The target was an ImmA/IrrE family metallo-endopeptidase from Actinomycetes.

Target sequence: MTLDELVAHAEEQGLRVVWRDLGRRSGELTRAGLVVVNHRKSTLTQRITIAHEVGHHWHGHDWTRAHDVERDERQADLYAARLLIDPHAMERAAAVVGCHPGAIARELGVTTHLVTLWLEQPQPSTRCGLIA

Starting minibinder sequence: MSPLERAYELAEEGAERLAPERALAWQLREERSEREEREQGEEGPPPESPEERRARLEESARSSFADEVETMLEAGFTPEEIAAIFEEEHERLA

Backbone model:
């Protein structure tokens, strides 16, 4: 998915994407339904950020209540991995570069972390599906 | 006081109560993002201890609540709408 497609996906969920300088941080989701993206980050990081913040919204995460931060972050990352990584694209990438998460991430235009999360999920058996 | 002044007052109250949790979420993501940037061959920022990172992020998280008000204004929310949103948060904190 392109950056524009990810913005459209956020809007379909009732969110709005806005751009600001967030220093070292990549983004955040506000209570007003704004996905705030750091405009100083790479296009790759901005795409991952939008997918991640939509994941928080989709799961109904609410930082104003007591919650398990680590669990919420994993759920948002898994949402992003499922949104950004098509199963057929994964198979094609693995055929070209092997079952190396870093190489797959470069081929797919995502991060090693998201590829690793994707491969850890239940899925039809493949050579790369057994790396998790 | 005006709705905008009320929104900032409520943001300050939320910041005092919620900044530690926001900072923890930001720490987890910042650490991951910096690791990923290194994997891409980027020069990283100067090293921080976990304690130094947490202190910096708690300070940033505290100020971020007022920054949310500015972000909502830029996105076209009225001061009345912003105040109402933060009033709802205040009620949940009580």
């Amino acid at each position: 998915m392109t950056l524009d497609e990810l913005v459209a996906h956020a809007e379909e969920q009732g969110l709005r994407v806005v751009w600001r300088d967030l220093g070292r941080r990549s983004g955040e989701l506000t209570r007003a339904g704004l996905v705030v993206v750091n405009h100083r980050k790479s296009t790759l990081t901005q795409r991952i950020t939008i997918a991640h913040e939509v994941g928080h919204h989709w799961h109904g995460h609410d930082w104003t209540r007591a919650h398990d931060v680590e669990r919420d972050e994993r759920q948002a990352d898994l949402y992003a991995a499922r949104l950004l990584i098509d199963p057929h694209a994964m198979e094609r990438a693995a055929a070209v570069v092997g079952c190396h998460p870093g190489a797959i991430a470069r081929e797919l235009g995502v991060t090693t972390h998201l590829v690793t999360l994707w491969l850890e999920q239940p899925q039809p058996s493949t050579r790369c599906g057994l790396i998790a | 006081m005006s709705p905008l002044e009320r929104a900032y007052e409520l943001a300050e109250e939320g910041a005092e109560r919620l900044a530690p949790e926001r900072a923890l979420a930001w720490q987890l993501r910042e650490e991951r993002s910096e690791r990923e940037e290194r994997e891409q061959g980027e020069e990283g920022p100067p090293p921080e201890s976990p304690e130094e990172r947490r202190a910096r992020l708690e300070e940033s998280a505290r100020s971020s609540f007022a920054d949310e008000v500015e972000t909502m204004l830029e996105a076209g929310f009225t001061p009345e709408e912003i105040a109402a949103i933060f009033e709802e948060e205040h009620e949940r904190l009580a």

The structures and binding effects described here, however plausible, were computed and not measured.

The first variant combined T71E and F77V in the binder, a change predicted to be about neutral for binding. T71 had hydrogen-bonded to target R20, whereas E71 sat near the like charge of target E28. Loop residue F77 had rested against target A32 and L34, but the smaller valine only grazed A32. New contacts elsewhere, including a salt bridge from binder R32 to target E73, may have offset these losses. The starting design remained the parent.

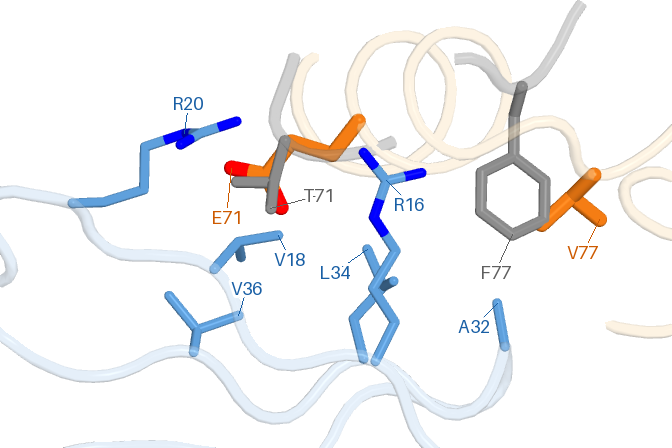
T71E and F77V with target R16, V18, R20, A32 and L34; old side chains are gray, new ones orange and target residues blue. Dashes in these pictures mark polar contacts in a single prediction; the text goes by what most predictions agree on, which may be fewer bonds.

With R22M and R29H, both in the binder's first helix, affinity was expected to stay about level. Methionine preserved the contact of position 22 with target W63. H29 still lay against target H52 but lacked the arginine's salt bridge to target E53 and hydrogen bond to the target G27 backbone. New hydrogen bonds from binder E30 and S33 possibly compensated. Neither edit was kept.

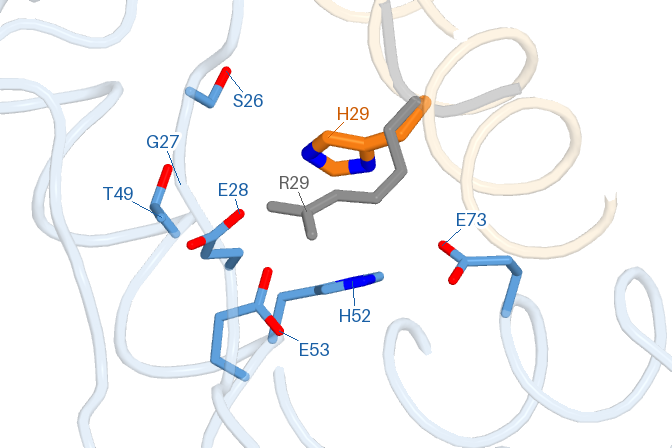
R29H with target S26, G27, H52, E53 and E73.

Introduced together, R29Y and E74I gave a predicted affinity that was severely compromised. The variant could not be placed reliably on the target, so its contacts were unknown. Tyrosine could not have reproduced the charge pairing of binder R29 with target E53, although the previous variant had tolerated losing it. E74, in the second helix, had only brushed target R20. The effects were not separable, and both edits were dropped.

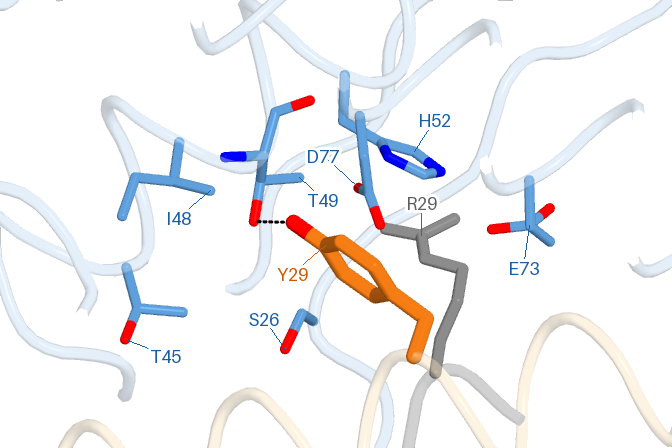
R29Y with target S26, I48, H52, E73 and D77.

For the modelled complex, E68L with F77Q was a strongly affinity-reducing change, and again no dependable binding arrangement emerged. Binder E68 had touched target T30, close to the like-charged target E28, while binder F77 had covered target A32 and L34. A polar glutamine may have suited that nonpolar patch poorly, but neither edit was tested alone. The parent was retained.

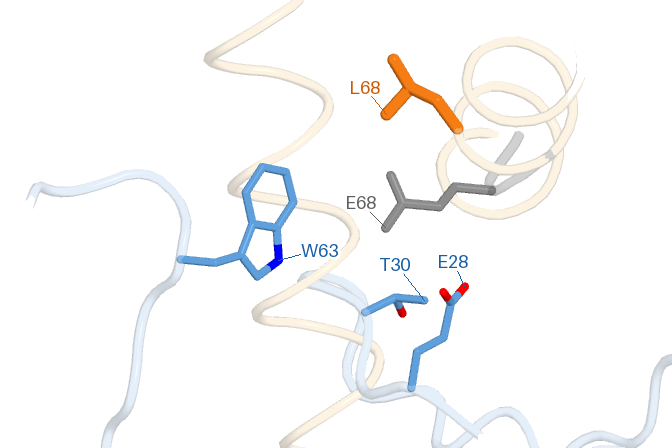
E68L, laid onto the earlier design's pose, with target E28, T30 and W63.

Our model estimated that W26F with D67T greatly boosted binding. F26, in the first helix, lay against target R25 as the tryptophan had, and position 67 gave up a marginal contact with target R20. Binder R29 now also met target R25, binder R32 switched its hydrogen bond from target H113 to H52, and binder S33 bonded to the backbone of target S26. The smaller ring may have let the helix settle along this target loop, though the gain belonged to the pair. This variant became the parent.

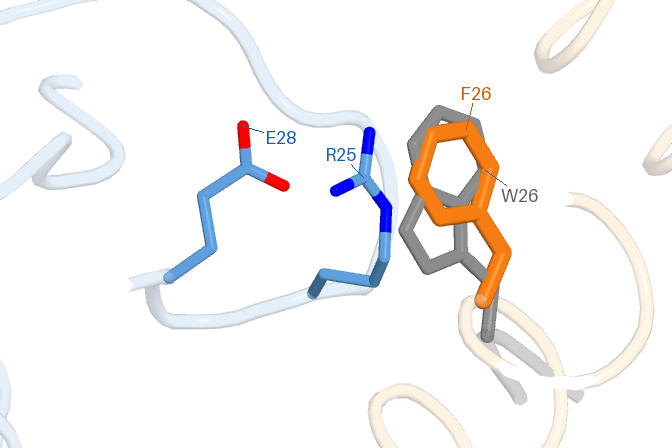
W26F, with the old binder laid onto the new pose, beside target R25 and E28.

The R56L and E74D change, in the second helix, was predicted to hurt binding. Aspartate preserved the salt bridge that E74 made with target R20 in the new parent. R56 had leaned on target R24 despite their shared charge, and leucine found no stable partner. Binder R29 also left target R25. The lost packing may have outweighed any relief of repulsion, and the edits were discarded.

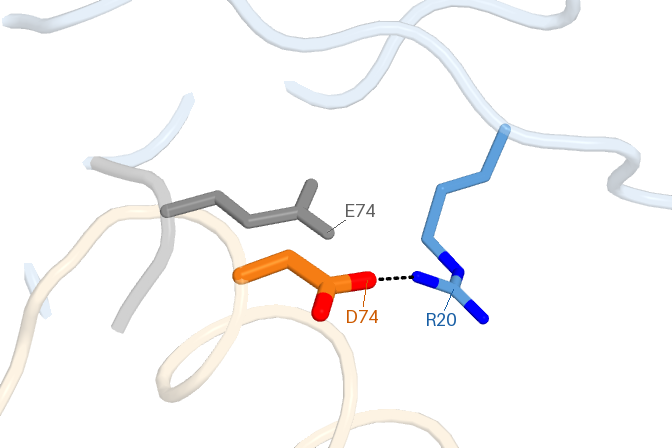
E74D with target R20.

With A75W, affinity was expected to fall sharply. A75, in the second helix, had hydrogen-bonded through its backbone to target R16. The tryptophan instead pressed on target R16, A32 and G33, and the binder shifted, losing the contacts that its R29, R32 and S33 had recently gained. The bulky ring apparently could not fit without displacing the first helix. The edit was not kept.

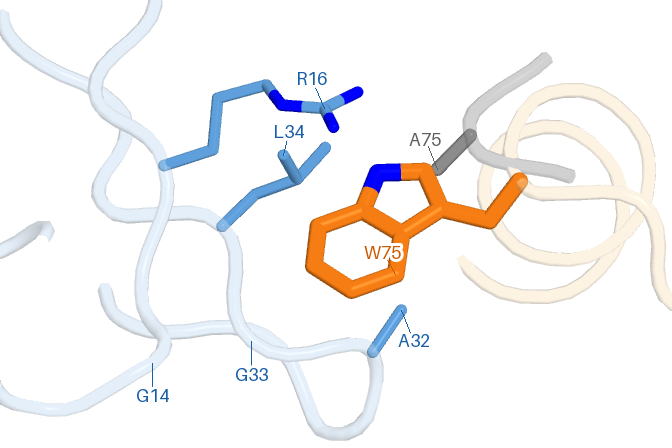
A75W, with the old binder laid onto the new pose, among target R16, A32, G33 and L34.

Introduced at the same position, A75Q gave a predicted affinity that was improved. Glutamine retained the backbone hydrogen bond to target R16 and added packing against target V18, although binder E74 lost its salt bridge to target R20. A slender, flexible side chain probably reached the target strand without the disruption caused by tryptophan. A75Q was carried forward.

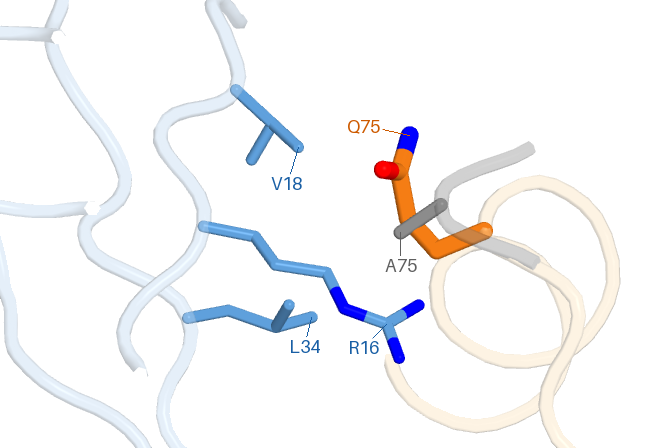
A75Q with target R16, V18 and L34.

In the computed complex, E36A was an affinity-reducing change. E36, in the first helix, had only skimmed target I48, and alanine settled against target T111. Along the same helix, binder L28 moved from target V69 to E70 and E73, while binder R29 and E30 lost their packing on target R25 and R24, respectively. The cost therefore seemed indirect. The parent was unchanged.

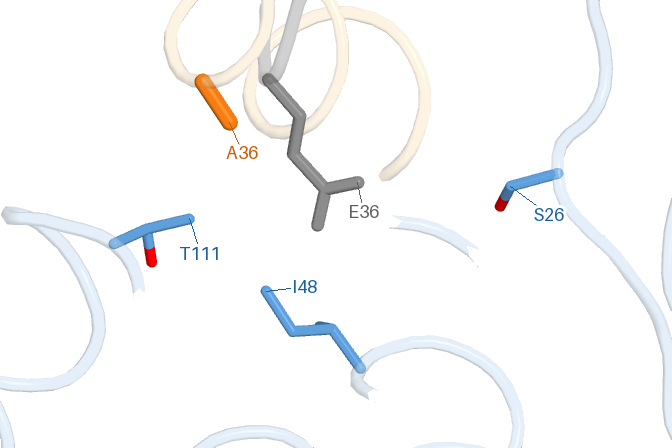
E36A with target S26, I48 and T111.

Our model estimated that E30Q with L93F greatly diminished binding. Binder E30 had lain against target R24 and R25, which the neutral glutamine scarcely reached, and binder R29 and S33 also lost contacts with that loop. In the third helix, F93 met target T64 as leucine had. Removing a negative charge beside two arginines was a plausible cause, though it was not isolated. Both edits were dropped.

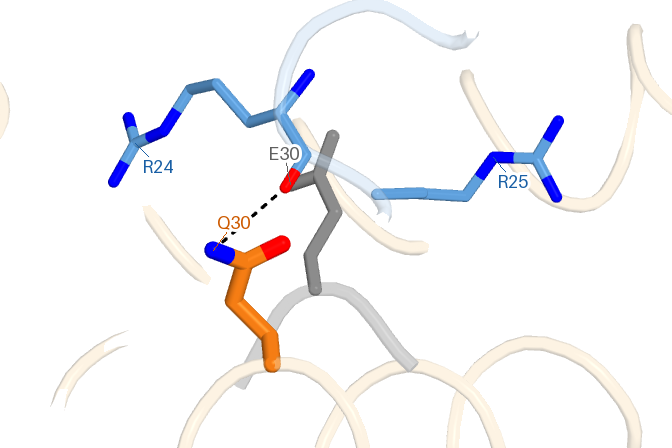
E30Q with target R24 and R25.

The R22H change was predicted to hurt binding badly. In this parent, R22 had no persistent target contact, whereas histidine rested on target W63. Meanwhile binder R29 left target R25, and binder S33 lost its hydrogen bonds to target S26. Since methionine had touched W63 in a roughly neutral variant, the weakened hold on the target loop seemed a likelier cause than the W63 contact itself. Arginine was retained.

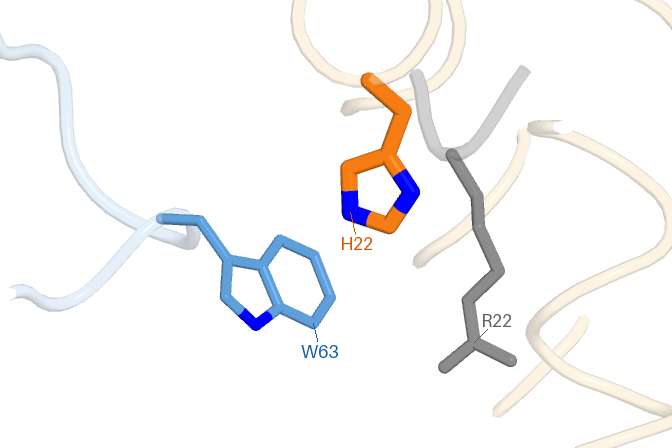
R22H with target W63.

With I85Q, affinity was expected to stay roughly where it was. I85, in the third helix, had contacted target A32. Glutamine lay against both target R31 and A32 and added backbone-mediated hydrogen bonds, while binder E89 lost its packing on target R31. The new bonds may only have repaid the cost of taking a polar group out of water. The edit was not adopted.

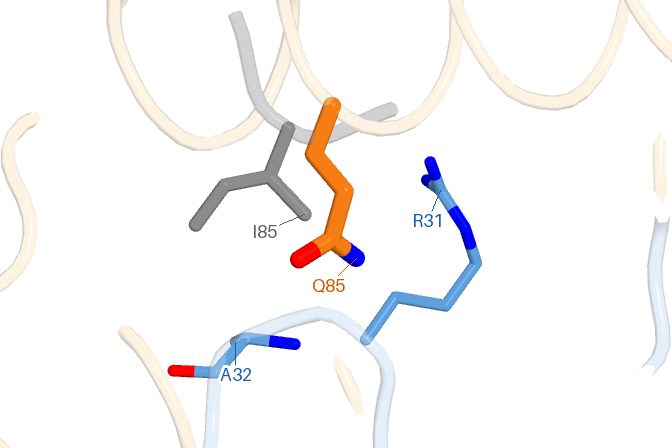
I85Q with target R31 and A32.

Introduced into the binder, R22H and L28R gave a computed affinity that was heavily compromised. H22 again met target W63, and position 28 traded nonpolar contact with target V69 for a salt bridge to target E70. Binder R29, R32 and S33 lost interactions with target R25, H52 and S26, respectively. R22H alone had been very costly, so the result showed only that L28R did not rescue it. The parent stood.

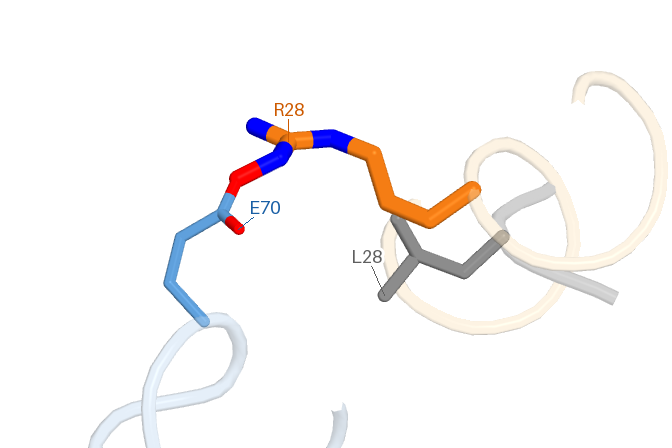
L28R, with the old binder laid onto the new pose, beside target E70.

For the modelled complex, E48D was an approximately affinity-neutral change. E48, in a binder loop, had formed a salt bridge with target R24, and the shorter aspartate made no lasting contact. That ion pair apparently contributed little, as is common in flexible loops. Glutamate was kept.

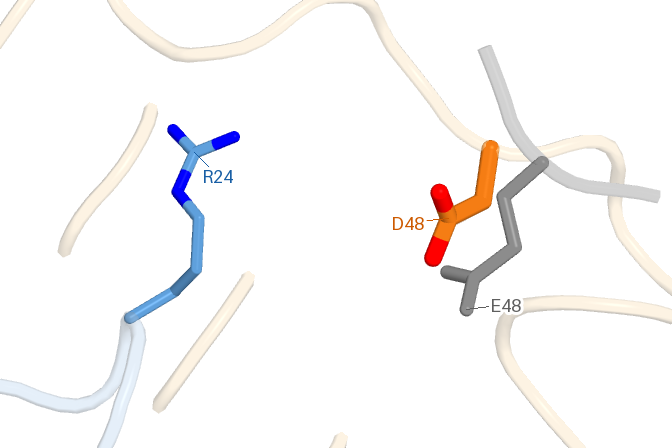
E48D with target R24.

Our model estimated that R22I with R56E sharply diminished binding. Isoleucine brought position 22 against target W63. E56, although complementary in charge to target R24, hardly touched it, unlike the arginine it replaced. Binder R29 and E30 both left target R25, and binder R32 lost its hydrogen bond to target H52. Either edit could have unseated the first helix, and neither was kept.

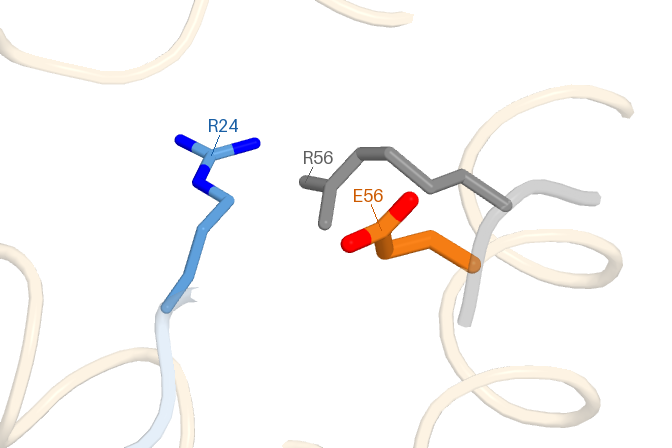
R56E, with the old binder laid onto the new pose, beside target R24.

The A25R change was predicted to help binding. Binder A25, in the first helix, had made no consistent contact, whereas the arginine reached target W63. Binder R92 also gained contact with target T64, with no losses elsewhere. Arginine's long chain and flat, charged tip suit aromatic rings, and probably extended the interface here without disturbing it. The edit was carried forward.

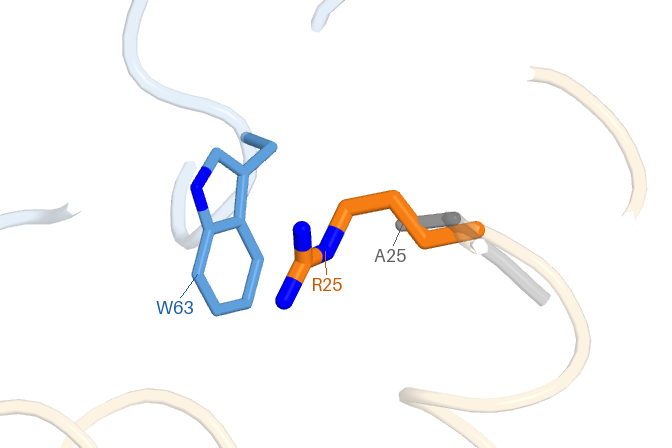
A25R with target W63.

The best design thus carried A25R, W26F, D67T and A75Q. It was predicted to bind far better than the starting design, with a confidently modelled interface.

Final sequence: MSPLERAYELAEEGAERLAPERALRFQLREERSEREEREQGEEGPPPESPEERRARLEESARSSFATEVETMLEQGFTPEEIAAIFEEEHERLA

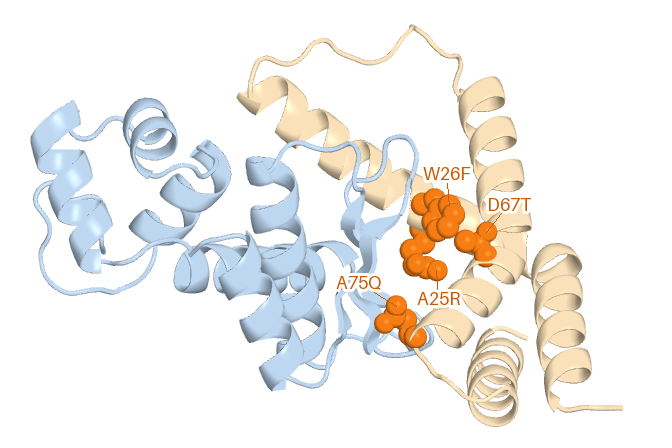
The final complex, with the target pale blue, the binder pale orange and side chains that differ from the start as orange spheres.

Overall, the predictions favored a binder whose first helix lay closely along the target loop from R24 to S26. In the binder, this meant phenylalanine at 26 (tested only with T67), an acidic residue at 30 and a hydrogen-bonding serine at 33. Binder arginines at 29 and 32 paired with target E53, E73 and D77, although histidine at 29 was tolerated alongside R22M. The favored single additions were long, flexible side chains: arginine at 25 against target W63, and glutamine at 75 against target V18. Nonpolar binder M72, F77 and I85 covered target A32, with glutamine also acceptable at 85.

The predictions disfavored tryptophan at binder position 75, histidine at 22 and alanine at 36, as well as the paired edits that removed binder E30 or R56 or introduced Y29 or Q77. After W26F and D67T, every variant with weaker predicted binding had lost the contact between binder R29 and target R25, although gaining it had not been enough to improve the first variant. New contacts were favored only when the first helix kept its hold on that target loop.